Scientist: How does the starting minibinder sit on its target, the KH domain of Caenorhabditis elegans hrpk-2?

Target: PGIFQVRVPENMVARLIGRHGVEINRIRSESKAKCYLNAIRGNLDDKFMVCSGGVEEAAYAAYLT

Starting design: DRDRLEIEAQMKQDVEKKDGTTVTAHATATIILDKKKREVLLKYKVDDSGEKTKLLRFPKSTSFREQFLSAVDLFEALTIEAAQ

A model of the two together, with the target as the first chain:
């Protein structure tokens, strides 16, 4: 198992999610990884896109982000 | 817009040692891709090791996706090697 995290600037968060979650759900579906946005300690605006699962799946999800 | 990708990674690997026993290795890495240079910098640490660094360079024919996935494959291989 692995966890891959990508920092997402605040101004890119909505684009990553997409309308009605379409983009983030596409990433989940294509990669087969669990993906969610998580807060960054000390930063109120930026998020981590946290991708987890098998190493290959989580890595690919992070790449798609 | 995608000239650079920086990823923080963690993995856990069950590794069979030379004596037949199995250990669980914990590894962390920062993986930094530079599309223009076709380079990937892998900074990684396995269990209690100090941080180690590998620089990968790729020919023009290697896609950005292939560069990244190759770096991940190397991270896995180095983690296994360190635990053995």

Colleague: The structures and binding changes here come from computational modelling, not measurement. The binder's first strand pairs with a target strand, with backbone hydrogen bonds from Glu8, Gln10 and Lys12 to target Gln5, Ile3 and Pro1. Binder Ile7 and Ala9 lie against target Phe4. The binder's first helix covers a target helix, with Phe64, Arg65 and Phe68 gathered around target Tyr63.

Scientist: What happens with A9L and M11N, in the binder's strand?

Colleague: Predicted affinity falls sharply. Ala9 rested on target Phe4 and Met11 on target Val55, but the variant has no reliable placement. Leucine may crowd the ring, or polar asparagine may suit the valine poorly.

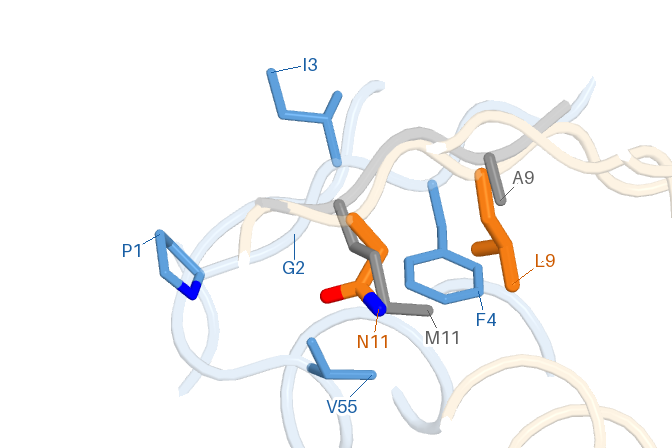
A9L and M11N overlaid on the earlier pose, with old side chains gray, new ones orange, and target residues including Phe4 and Val55 blue. These views use one predicted model apiece and draw its polar contacts as dashes; the discussion ignores those that don't recur across predictions.

Scientist: And E8Q, Q13E, F64L and E76S?

Colleague: That combination ranks far lower, and its position is uncertain. Previously, Phe64 met target Tyr63 and Glu76 met target Val55. Shortening both could weaken the helix's hold, though the strand substitutions may also contribute.

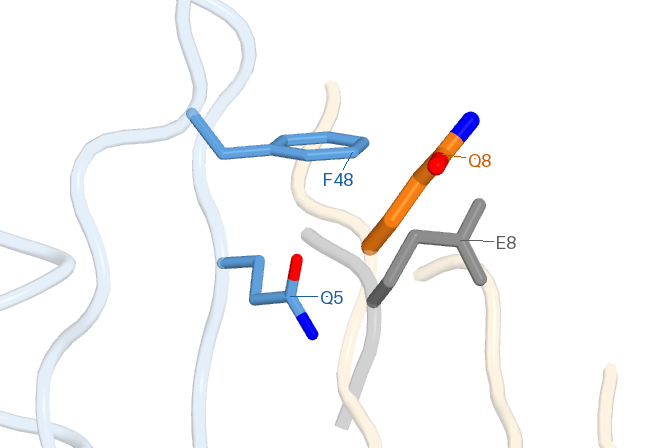
E8Q beside target Gln5 and Phe48.

Scientist: What about A9M, Q13K, F64W and R65Y?

Colleague: It underperforms heavily in silico, again without a trustworthy pose. Larger side chains replace Ala9 over target Phe4 and Phe64 beside target Tyr63, and a rigid ring replaces flexible Arg65. Crowding is plausible but unconfirmed.

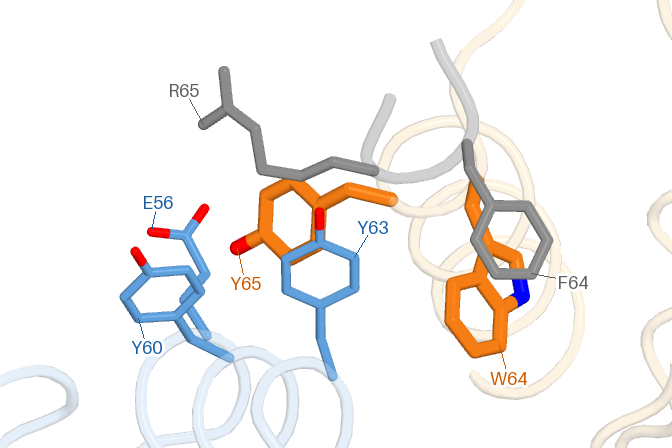
R65Y and F64W near target Glu56, Tyr60 and Tyr63.

Scientist: What does L69M do in the binder's helix?

Colleague: Predicted affinity rises. Leu69 made no consistent contact, whereas Met69 reaches target Glu56 and Ala59, probably because its unbranched chain extends farther. Binder Ile7 also picks up target Ala62, and Arg65 gains a backbone hydrogen bond to target Tyr63, although Glu76 leaves target Val55. This becomes the best design so far.

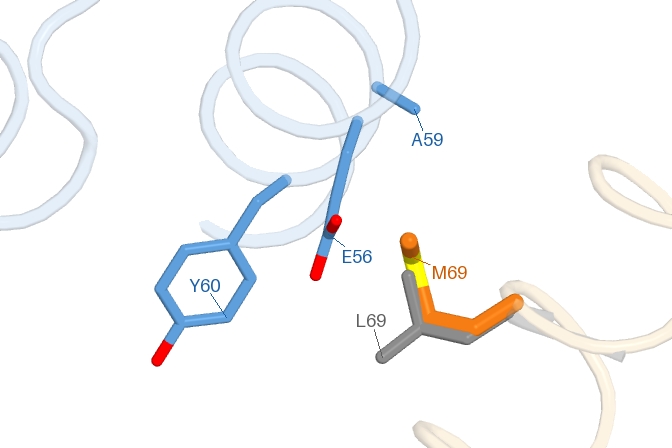
L69M with target Glu56, Ala59 and Tyr60.

Scientist: How do Q10E and F68W fare on that design?

Colleague: The modelled interface deteriorates markedly. Glu10 keeps the backbone pairing with target Ile3. Trp68 retains target Ala59 and Tyr63, adding target Phe4 and a hydrogen bond to the Ala59 backbone, while binder Arg65 loses its new bond. These contacts hardly explain the drop; the larger ring or added negative charge might.

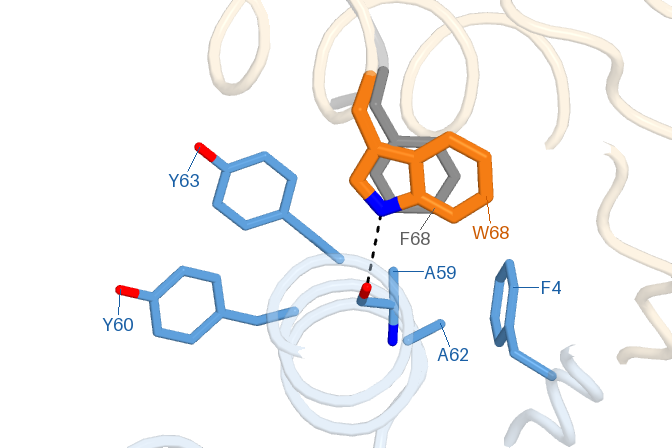
F68W among target Phe4, Ala59 and Tyr63.

Scientist: And Q13L with V72M?

Colleague: Predicted affinity is much lower, and no dependable pose emerges. Gln13 only grazed target Val55, but Val72 sat against target Phe4 and Ala59, where strand meets helix. Methionine may be too long there, though it isn't tested alone.

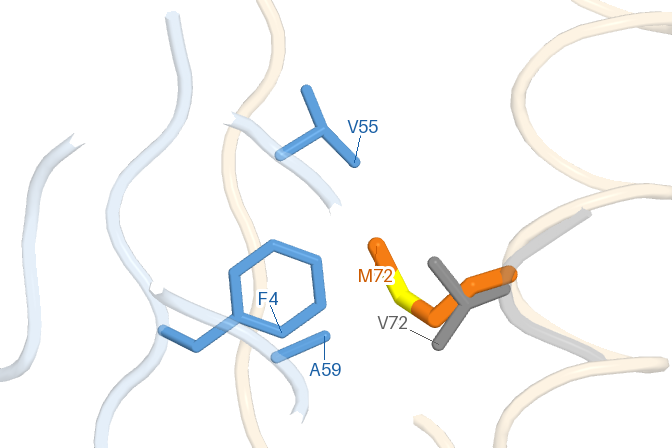
V72M overlaid on the earlier pose, near target Phe4, Val55 and Ala59.

Scientist: What comes of M11I and M69W?

Colleague: The pair outperforms the best design so far in silico and replaces it. Ile11, a branched residue suited to strands, keeps target Val55 and adds Phe4. Trp69 spreads from target Glu56 and Ala59 onto Tyr60. Either gain in hydrophobic coverage could offset the losses, which include binder Ile7's contacts with target Val6 and Ala62.

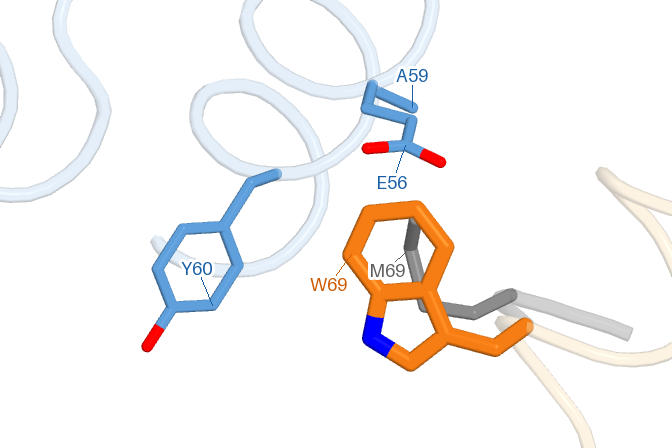
M69W beside target Glu56, Ala59 and Tyr60.

Scientist: What about I7V alone?

Colleague: Predicted affinity is essentially unchanged. The smaller Val7 keeps target Phe4 and touches target Ala62, and binder Arg65 recovers its backbone bond to target Tyr63. Either branched side chain seems to fit, and Ile7 stays.

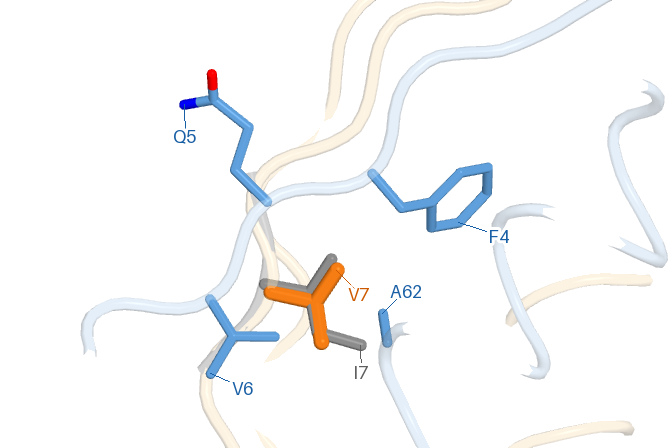
I7V with target Phe4, Val6 and Ala62.

Scientist: How about A9V, Q10R, F64M and F68L?

Colleague: This variant ranks much lower. Val9 and Arg10 preserve the old strand contacts, but Met64 only brushes target Tyr63, and Leu68 loses target Ala59. Binder Leu5 and Ile11 shed contacts too. Removing both aromatic rings may leave the target helix poorly covered, although Val9 could also interfere.

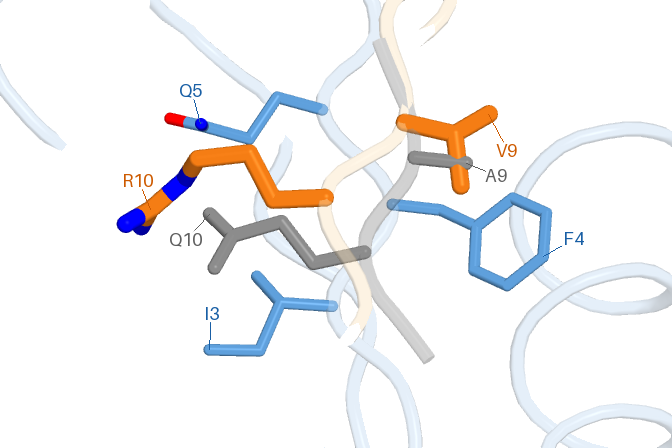
Q10R and A9V along target Ile3, Phe4 and Gln5.

Scientist: And I7V, E8L, Q10R and F68Y?

Colleague: The modelled interface improves, giving a new best design so far. Leu8 keeps the backbone pairing with target Gln5 and adds hydrophobic contact with target Phe48. Tyr68 packs as phenylalanine did, while its hydroxyl can supply the new hydrogen bond to target Ala59's backbone. Val7 touches target Ala62, and Arg10 stays paired with target Ile3. I7V alone was neutral, but the other contributions can't be separated.

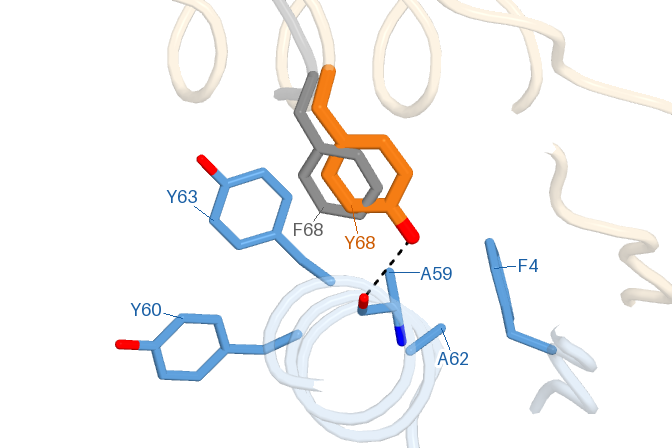
F68Y among target Phe4, Ala59 and Tyr63.

Scientist: What do L5Y, E6D, A9G and R10Y do to the strand?

Colleague: Predicted affinity falls. Tyr5 loses leucine's contacts with target Val6 and Tyr63, and Gly9 scarcely reaches target Phe4. Asp6 forms a salt bridge with target Arg7, and Tyr10 leans on target Ile3, but these apparently don't compensate. Binder Arg2 also trades its bond to target Tyr63 for one to target Arg7.

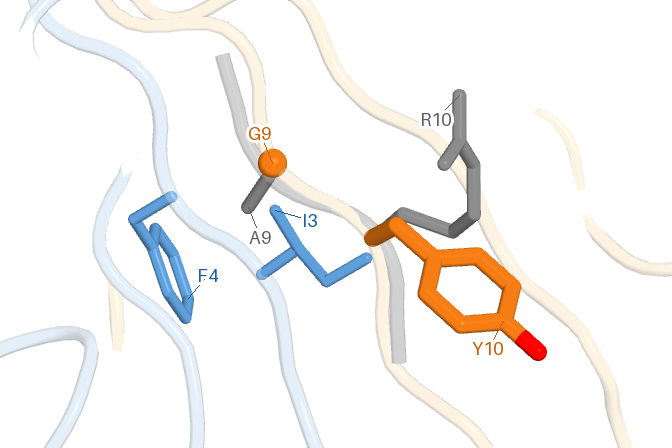
R10Y and A9G beside target Ile3 and Phe4.

Scientist: And L5I by itself?

Colleague: It ranks lower. Leu5 bridged target Val6 and Tyr63, whereas Ile5 just skims Val6. Binder Arg2 again switches to target Arg7, Val7 leaves target Ala62, and Arg65 loses a hydrogen bond to target Tyr60. The two side chains are isomers, so shape probably matters beyond hydrophobicity.

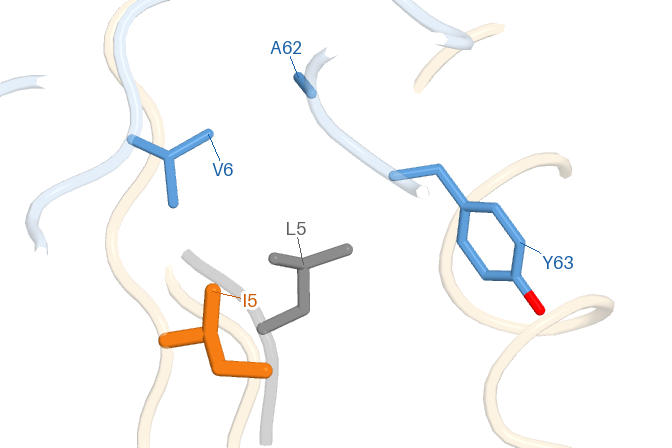
L5I near target Val6, Ala62 and Tyr63.

Scientist: What happens with Y68F and W69M?

Colleague: The ranking holds about level, so the best design so far stays. Phe68 loses the hydrogen bond to target Ala59 but keeps the packing, and Met69 covers target Glu56, Ala59 and Tyr60, as tryptophan did. Neither the hydroxyl nor the indole ring appears essential here.

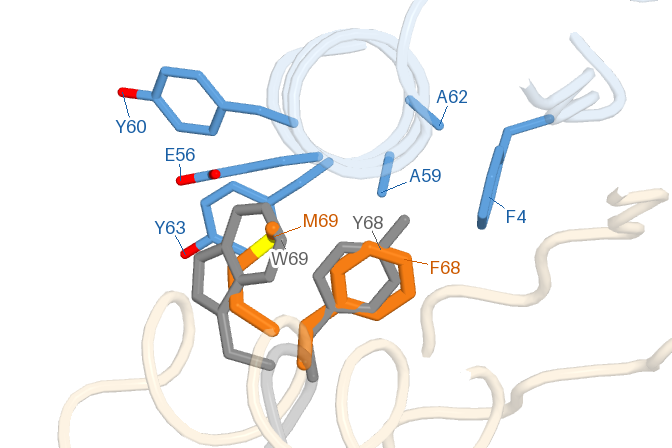
W69M and Y68F with target Glu56, Ala59, Tyr60 and Tyr63.

Scientist: What about R2E and R65M?

Colleague: Predicted affinity is lower. Arg2, in a binder loop, hydrogen-bonded to the backbone of target Tyr63 and Thr65, while Glu2 finds no lasting partner. Met65 retains target Tyr63 but loses both packing and hydrogen bonding with target Tyr60. Neither new side chain donates hydrogen bonds as arginine does, which may explain the decline.

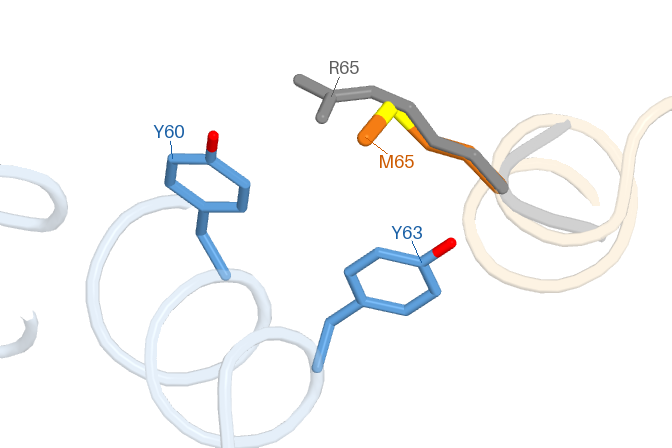
R65M beside target Tyr60 and Tyr63.

Scientist: And R2K, A9P, K12L and F64H?

Colleague: The variant underperforms by a wide margin in silico and cannot be placed reliably. All four positions touched the target before. Proline in place of Ala9, beside target Phe4, could distort the paired strand, and histidine offers target Tyr63 a more polar neighbour than Phe64 did. Neither explanation is isolated.

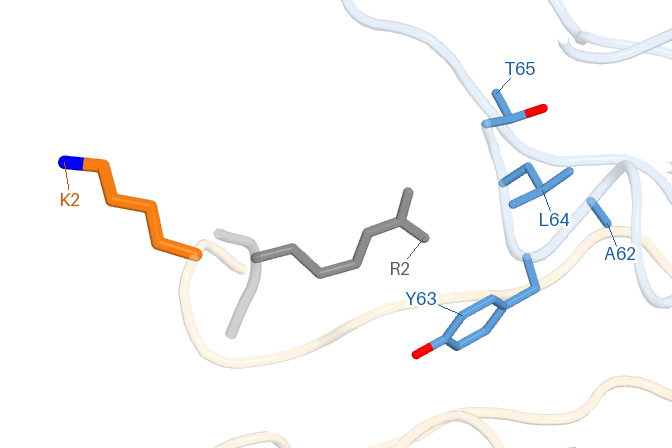
R2K overlaid on the earlier pose, near target Tyr63, Leu64 and Thr65.

Scientist: How do L5S and Y68F fare?

Colleague: Predicted affinity falls steeply. Small, polar Ser5 abandons target Val6 and Tyr63, and Phe68 gives up the bond to target Ala59. Binder Arg2, Val7 and Arg65 lose the same contacts as with L5I. Since Y68F was tolerated alongside W69M, serine is the likelier cause.

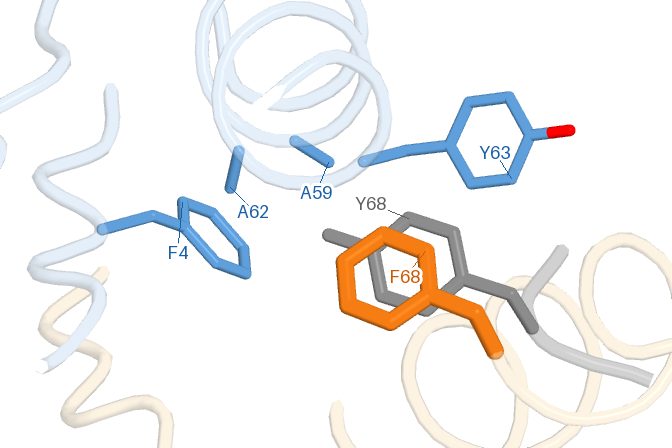
Y68F among target Phe4, Ala59 and Tyr63.

Scientist: Which design is best overall?

Colleague: The one from trial 10, carrying I7V, E8L, Q10R, M11I, F68Y and L69W. It ranks far higher than the start, and its predicted interface is confident.

Final design: DRDRLEVLARIKQDVEKKDGTTVTAHATATIILDKKKREVLLKYKVDDSGEKTKLLRFPKSTSFREQYWSAVDLFEALTIEAAQ

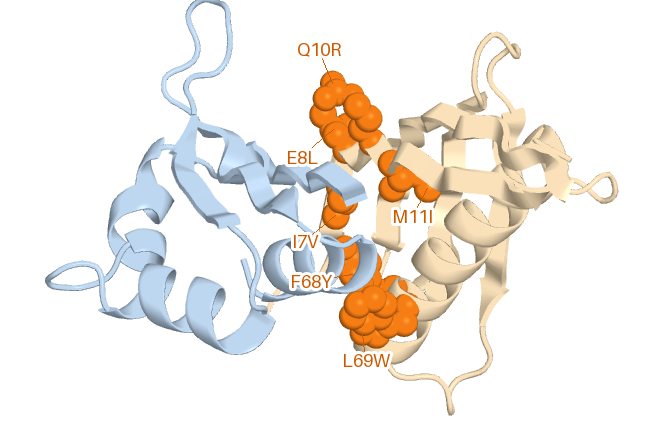
The final complex, with the target pale blue, the binder pale orange, and side chains changed from the start as orange spheres.

Scientist: So what does this target want from a binder?

Colleague: The predictions favor a strand paired through binder positions 8, 10 and 12, beside a helix covering target Ala59, Tyr60 and Tyr63. The clearest preferences, from single substitutions, are leucine at binder position 5 and a far-reaching hydrophobic residue at 69: methionine helps, and tryptophan appears comparable. Isoleucine or valine suits 7.

Combined substitutions suggest keeping binder Ala9 and Val72 compact against target Phe4, hydrophobic residues at 8 and 11, phenylalanine at 64, phenylalanine or tyrosine at 68, and arginines at 2 and 65. Avoid replacing Leu5, and be wary of changing Ala9, enlarging Val72, or putting tryptophan or leucine at 68, though those changes were never tested alone.